Side-chain requirements of a minibinder against a Clavispora lusitaniae methyltransferase

A histidine, with a ring able both to pack and to hydrogen-bond, stood out on a helix of the target, the methylated-DNA--protein-cysteine methyltransferase of Clavispora lusitaniae. The site around it combined arginines and lysines with small polar and nonpolar residues. The binder was a helical protein of 69 residues. All structures and binding outcomes described here were computed, not measured.

Target sequence: MKVYYWYVGSELFEGLAGCDSDGTLVYLSLGQWQFLVDVVKRDFLPVKRNHELLAGHPDKQSDGTKETLALLSEILGNPANIDRIGRKIRLRYIFGTSFQRKVWDTLMTIKMGETLTYSEVAARAGGKKGASRAAGHACGANRIALLVPCHRVVSSAGALTGYRWGIDVKRQLLDTERQAAKKGL

Starting binder: QNELDKKVLFEYILNKLEEKFDDVDEFYDKFEKLFKKEFEKNFPDDFELTLDEAEKIAKKFEKIIEKEQ

Predicted starting complex, target first:
């Protein structure tokens, strides 16, 4: 399968989106573009036998991809809209084990303004016994920022112990979501 | 760069071996310790990770873990 990577951004965040030819989202990362291009090439190493990673070209952007990128830019401009706008974006997992994908599906049930602990995520994902450490690794293995909301998982003490795209970004996302939830948005 | 390759290698081997264990937490504890030990011994300055190298390394870890049964 061919995956094309594209710049997405707003005044708040830069990102890199990986889409198939129809605009189904398989990858989303946050950070500085030059760094993200290097990272996506490395992230695709384990799936290289079944997936070809290509740089997107604006002249060859499908209508489905145009729609996905526009929706992502809207989310990046106002992350309070992750849940509402994210429902309009088709997703497909191309990474992860069966258990990791169950964790990611569990993460998608966490609403804006809410959090779960790693042990709560593990219990809901229906994992093998003692799976809370495995749930933490699954959160770190997430390749779809925002829409698979691993930023909403915290320690039992409420601490931010990690985020693939930086703890400062996780804190900013959680603060934005808490403020929006207080306003009933 | 070397840290990014280390993370990719860790996740690749983890994903290959996870399904072989009934107790996921026990597996992750053993694997984290084994990976740290073997990485420090066997990959001091190797900078370029390929899929073929990742597969070779994963087979080594699989044999070590099976031997400890």
């Amino acid at each position: 399968m061919k995956v094309y990577y594209w710049y997405v951004g707003s005044e708040l965040f830069e990102g890199l989106a990986g889409c198939d030819s129809d605009g189904t989202l398989v990858y989303l990362s946050l950070g500085q573009w030059q760094f993200l291009v290097d990272v996506v090439k490395r992230d695709f190493l384990p799936v290289k036998r079944n997936h070809e990673l290509l740089a997107g070209h604006p002249d060859k952007q499908s209508d489905g991809t145009k729609e996905t990128l526009a929706l992502l830019s809207e989310i990046l401009g106002n992350p309070a809209n992750i849940d509402r706008i994210g429902r309009k974006i088709r997703l497909r997992y191309i990474f992860g084990t069966s258990f990791q994908r169950k964790v990611w599906d569990t993460l998608m049930t966490i609403k804006m303004g809410e959090t779960l602990t790693y042990s709560e995520v593990a219990a809901r994902a229906g994992g093998k016994k003692g799976a809370s450490r495995a749930a933490g690794h699954a959160c770190g293995a997430n390749r779809i920022a925002l829409l698979v909301p691993c930023h909403r998982v915290v320690s039992s003490a409420g601490a931010l112990t990690g985020y693939r795209w930086g703890i400062d970004v996780k804190r900013q996302l959680l603060d934005t979501e808490r403020q929006a939830a207080k306003k009933g948005l | 760069q070397n840290e990014l390759d280390k993370k990719v290698l860790f996740e690749y081997i983890l994903n290959k071996l996870e399904e072989k264990f009934d107790d996921v937490d026990e597996f992750y504890d053993k694997f984290e310790k084994l990976f740290k030990k073997e990485f420090e011994k066997n990959f001091p300055d190797d900078f370029e990770l390929t899929l073929d190298e990742a597969e070779k390394i994963a087979k080594k870890f699989e044999k070590i873990i099976e031997k400890e049964q």

Initially, the binder's first helix ran past the target's V39, R42, P46, T97 and that histidine, H137. Its second helix lay against the target's R133, A134 and H137, and its third reached the target's R49. Each variant was made from, and compared with, the best design up to that point, termed the parent sequence.

(1) The binder was changed by L49→Q, and the predicted consequence was enhanced binding. The leucine in the third helix had only grazed the target's L45, and glutamine made no persistent contact. Elsewhere, packing on the target was both gained and lost, and binder D29 lost its salt bridge to target R133. These changes did not explain the improvement. The variant became the parent sequence.

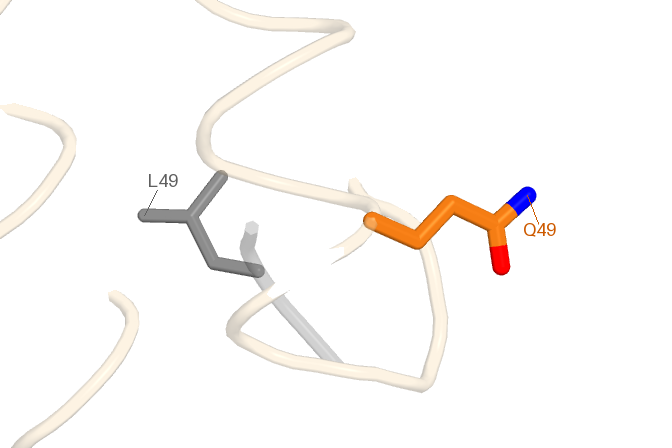
L49→Q, with the old binder laid onto the new pose and no target residue near enough to draw; close-ups show old side chains in gray, new ones in orange and target residues in blue. The close-ups each come from a single predicted structure, whose polar contacts are dashed; the text follows the consensus of the predictions, so the two can differ.

(2) Given K7→Q + E18→D + Y28→F, the variant was expected to surpass the parent sequence. In the first helix, previously unengaged position 7 now hydrogen-bonded to the target's R164 and G140 backbone. The shorter D18 still packed on target T97 but moved its hydrogen bonding to the side chain and backbone of S98. In the second helix, F28 added target R133 to the tyrosine's packing on A134 and H137. The pose also shifted, and no mutation could be credited alone. All three were carried forward.

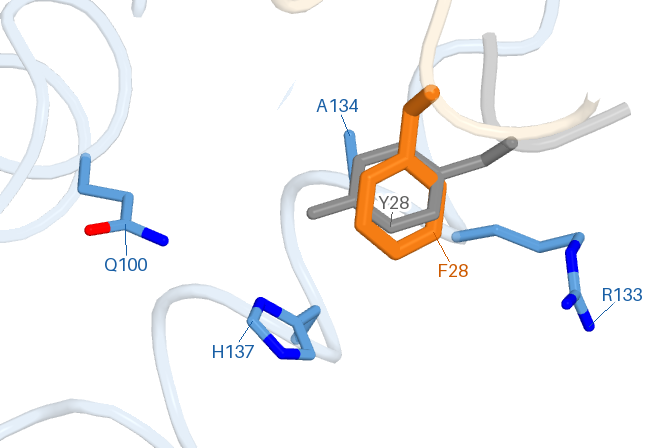
Y28→F with target Q100, R133, A134 and H137.

(3) The predicted effect of L4→A + E32→Y was to weaken binding greatly. Alanine lost the leucine's packing on target V39, and tyrosine lost the glutamate's salt bridge to target R133. Either loss could have been responsible, and the parent sequence was kept.

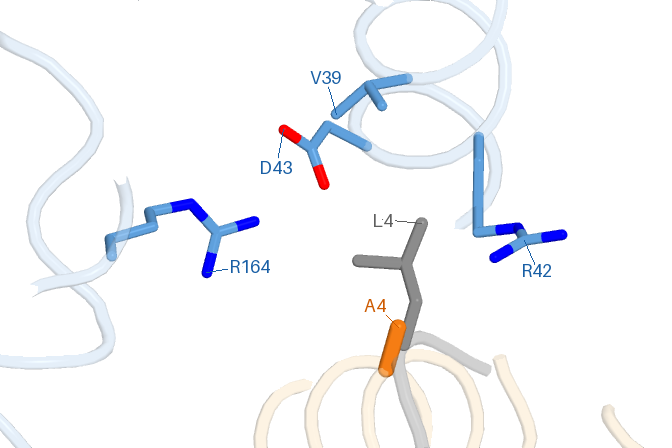
L4→A with target V39, R42, D43 and R164.

(4) Against the parent sequence, the modelled hold of E26→P + F28→V + F47→W was looser. Proline gave up packing and a salt bridge with target K128, and may have strained the second helix. The smaller V28 touched target A134 and H137 but no longer R133, while W47 packed on target L45 as phenylalanine had. None was retained.

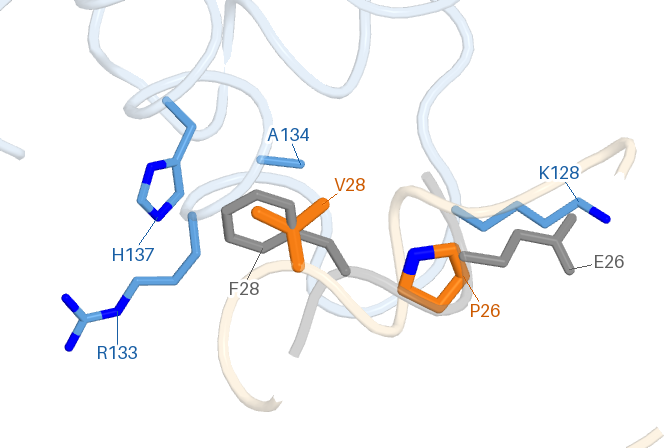
F28→V and E26→P with target K128, R133, A134 and H137.

(5) With Q7→F + D25→E, predicted binding improved. F7 replaced glutamine's hydrogen bonds with packing on target H137, G140 and A141, where the small glycine and alanine plausibly left room for a ring. E25 packed on target F99, as aspartate had. Binder E11 lost its salt bridge to target R143 but gained hydrogen bonds to Q100 and H137, and binder L51 gained packing on target P46. The two mutations were not separated, and both entered the parent sequence.

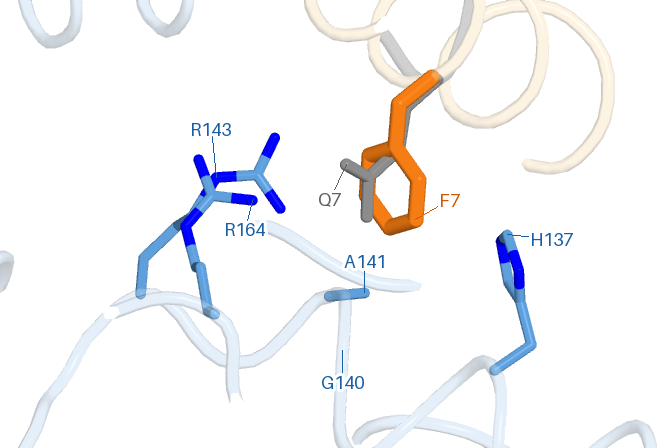
Q7→F with target H137, G140, A141, R143 and R164.

(6) For L51→E, the computed verdict was unfavorable. This third-helix position exchanged packing on target L45 and P46 for a salt bridge to target R49. An exposed ion pair apparently could not repay the loss of nonpolar contact, and leucine stayed.

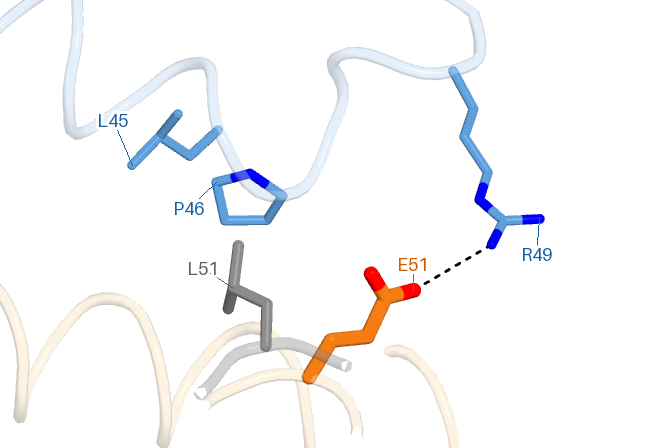
L51→E with target L45, P46 and R49.

(7) The mutations E26→K + T50→N had no net effect on predicted binding. Charge reversal removed the packing and salt bridge with target K128, while position 50 had no lasting contact in either form. The K128 pairing therefore seemed dispensable. The parent sequence was unchanged.

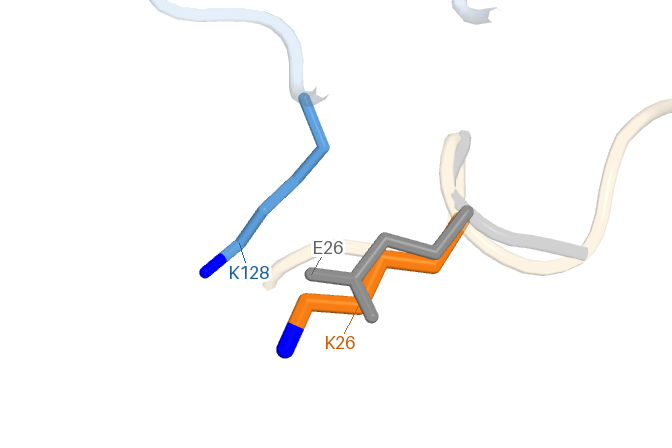
E26→K with target K128.

(8) Given F7→L + D18→S, the variant was expected to fall far short of the parent sequence. No reliable pose emerged, so new contacts could not be read. The mutations removed both the ring that had lain on target H137, G140 and A141 and the carboxylate that had engaged target S98. Their shares of the loss were unknown, and neither was kept.

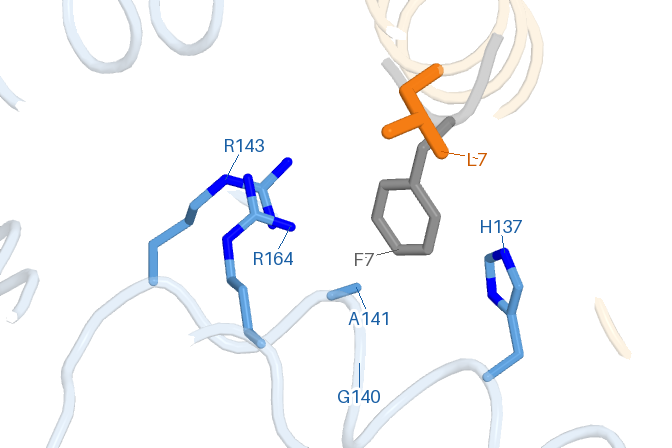
F7→L with target H137, G140, A141, R143 and R164.

(9) F27→H + L51→E was predicted to weaken binding. Position 27 in the second helix made no stable target contact before or after. E51 lost the packing on target L45 and P46 and here formed nothing in its place. This agreed with variant 6, although a contribution from H27 could not be excluded. The variant was discarded.

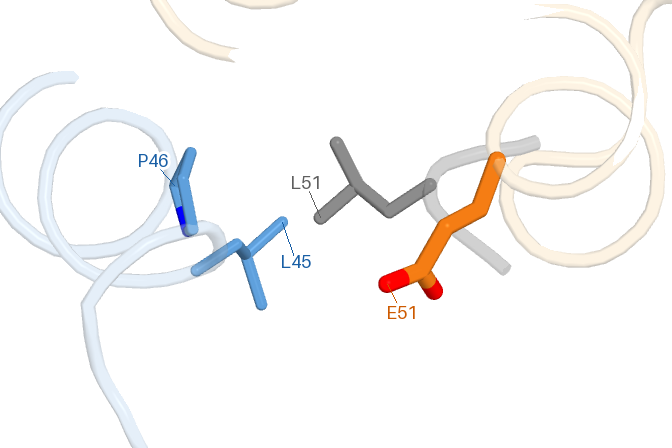
L51→E with target L45 and P46.

(10) Relative to the parent sequence, the computed hold of E11→Y + F47→W was far looser. The variant could not be placed on the target with confidence. E11, in the first helix, had hydrogen-bonded to target Q100 and H137, and F47 had packed on target L45. Because W47 had preserved that packing in variant 4, the bulky, uncharged tyrosine was the likelier cause. Both mutations were dropped.

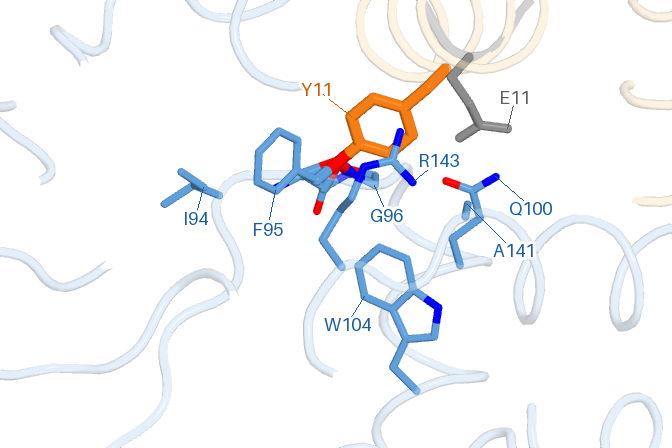
E11→Y with target residues including F95, Q100, A141 and R143.

(11) With E11→R, predicted binding weakened sharply. Again there was no dependable pose, this time from a single mutation. Arginine could not replace the carboxylate as a hydrogen-bond acceptor at target Q100 and H137, and its charge may have been repelled by the nearby target R143. Glutamate was retained.

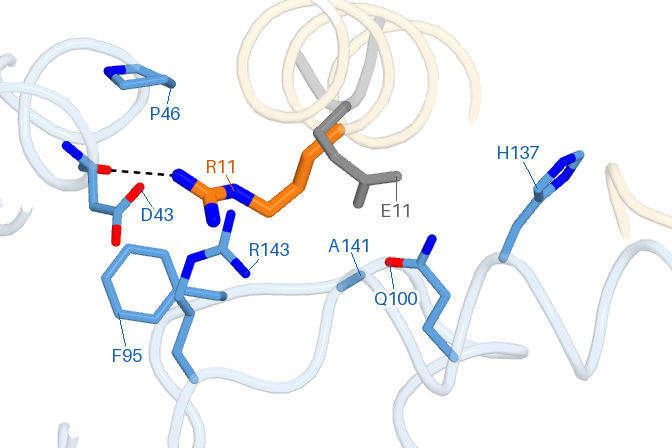
E11→R with target residues including Q100, H137, A141 and R143.

(12) The modelled verdict on F7→I was unfavorable. Isoleucine did not maintain the ring's packing on target H137, G140 and A141, and binder L51 also lost contact with target L45 and P46. Hydrophobicity alone seemed insufficient, with the reach and flat shape of phenylalanine probably mattering too. F7 remained.

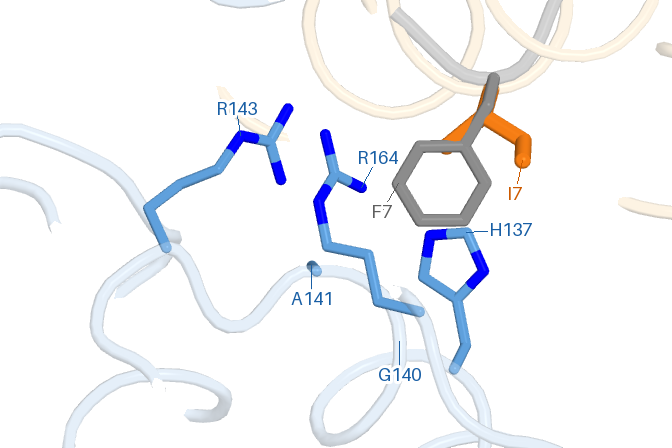
F7→I with target H137, G140, A141, R143 and R164.

(13) The binder was changed by D18→E, and a large impairment of binding was predicted. Aspartate had packed on target T97 and hydrogen-bonded to S98, whereas the glutamate variant had no credible pose. Glutamate had been accommodated in the starting design, so its extra methylene probably became a liability only with the shifted pose and intervening mutations. Aspartate was kept.

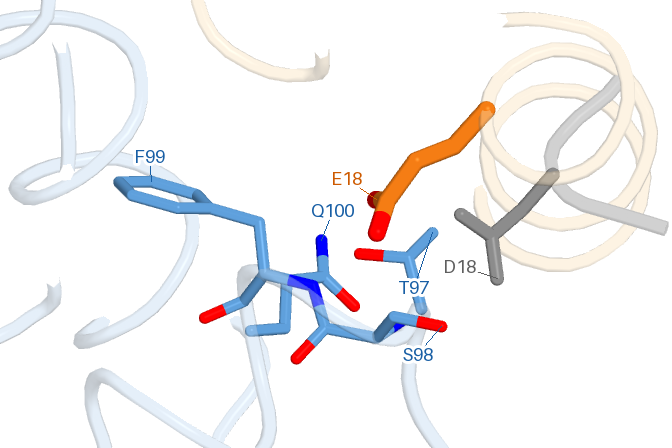
D18→E, with the variant laid onto the earlier design's pose, beside target T97, S98, F99 and Q100.

(14) Given L4→E + K16→R + L51→E, the variant was expected to bind less well than the parent sequence. E4 traded packing on target V39 and R42 for a salt bridge to R42. Previously unengaged position 16 now brought a positive charge near target R49, and E51 merely brushed target L45, K48 and R49. Lost packing and repulsion could each have contributed. The variant was set aside.

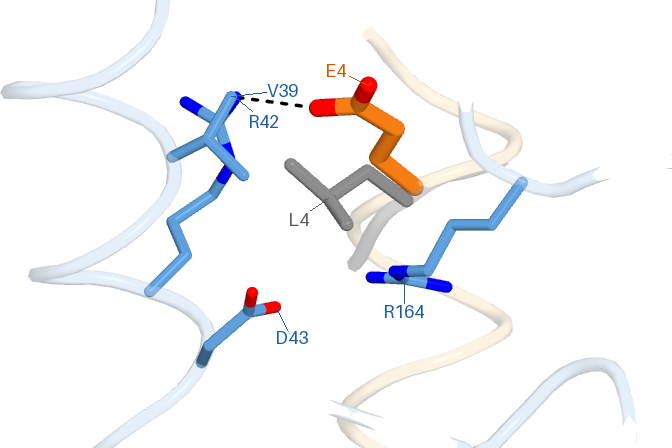
L4→E with target V39, R42, D43 and R164.

(15) L4→E + V24→P + L51→E reduced predicted binding. Here E4 packed on target R42 and paired with R164 but left V39. E51 made no sustained contact, nor did position 24 before or after. Binder D5 also lost its salt bridge to target R42. Since L51→E was detrimental alone, the effects of the other mutations remained unresolved. None was adopted.

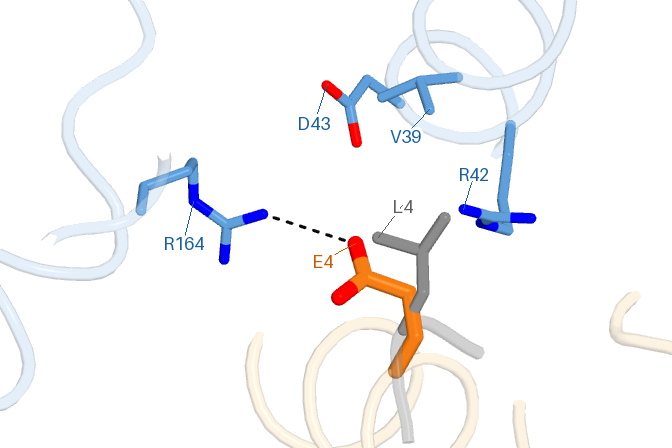
L4→E with target V39, R42, D43 and R164.

(16) Compared with the parent sequence, the modelled hold of F10→K was neither firmer nor looser. Lysine packed on target H137 as phenylalanine had, presumably through its aliphatic stem, so this first-helix position appeared not to need a ring. The parent sequence stood.

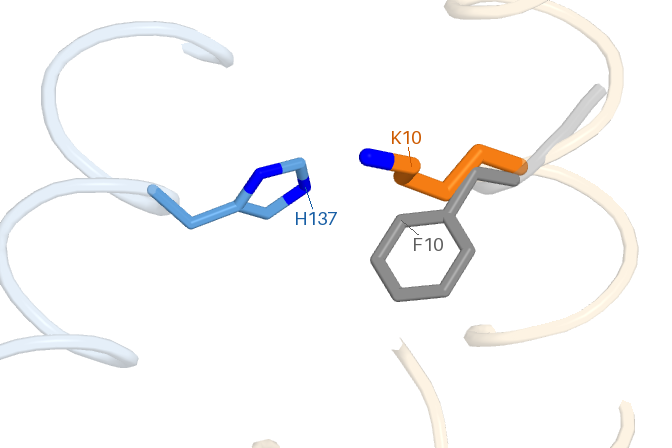
F10→K with target H137.

(17) With F7→Y + E48→R, predicted binding declined. Tyrosine still packed on target H137 and A141 and hydrogen-bonded to the backbone of G140 and A141. In the third helix, however, arginine put a like charge beside target K48, which glutamate had scarcely contacted, and binder L51 lost its packing. The decline could not be assigned to either mutation, and neither was kept.

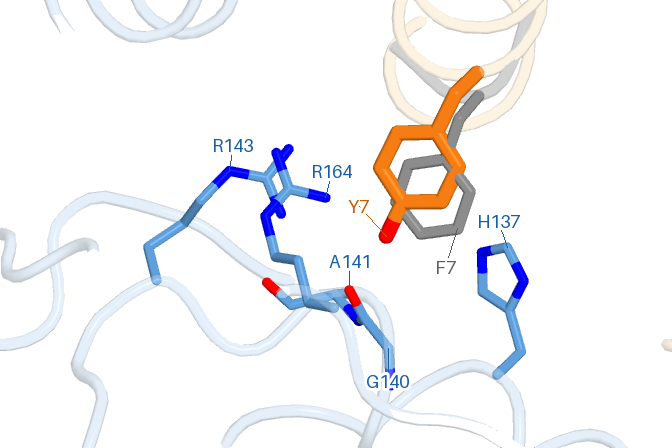
F7→Y with target H137, G140, A141, R143 and R164.

(18) For E48→D + L51→Q, the predicted verdict was unfavorable. D48 turned a marginal contact with target K48 into a salt bridge, but Q51 lost the packing on target L45 and P46. As glutamine is neutral, this suggested that losing the nonpolar leucine, more than adding charge, was the recurring problem at position 51. The parent sequence was retained.

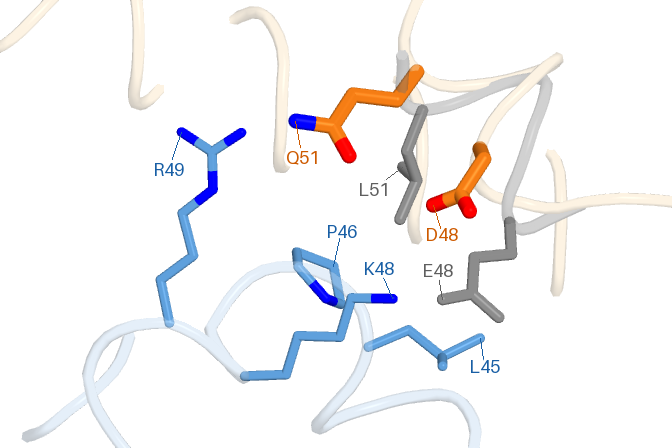
L51→Q and E48→D with target L45, P46, K48 and R49.

The best design overall was variant 5, which differed from the start by K7→F + E18→D + D25→E + Y28→F + L49→Q. Its interface was modelled with confidence, and its predicted binding was far better than that of the starting design.

Final binder: QNELDKFVLFEYILNKLDEKFDDVEEFFDKFEKLFKKEFEKNFPDDFEQTLDEAEKIAKKFEKIIEKEQ

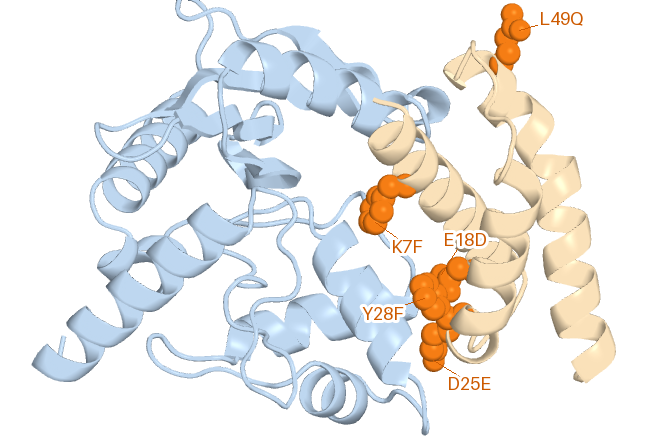
The final complex, with the target in pale blue, the binder in pale orange and side chains differing from the start as orange spheres.

Taken together, the predictions favored four binder side chains most clearly, each tested by a single mutation. These were an aromatic ring at position 7 against target H137, G140 and A141; glutamate at 11 for target Q100 and H137; the short aspartate at 18 for target T97 and S98; and leucine at 51 on target L45 and P46. Combined mutations gave less direct support to binder L4 on target V39 and R42, F28 on target R133, A134 and H137, and E32 paired with target R133. Binder positions 10, 26 and 50 appeared tolerant. The predictions argued against isoleucine at 7, arginine and probably tyrosine at 11, a longer acid at 18 in this pose, and polar residues at 51, even where a salt bridge was gained in exchange.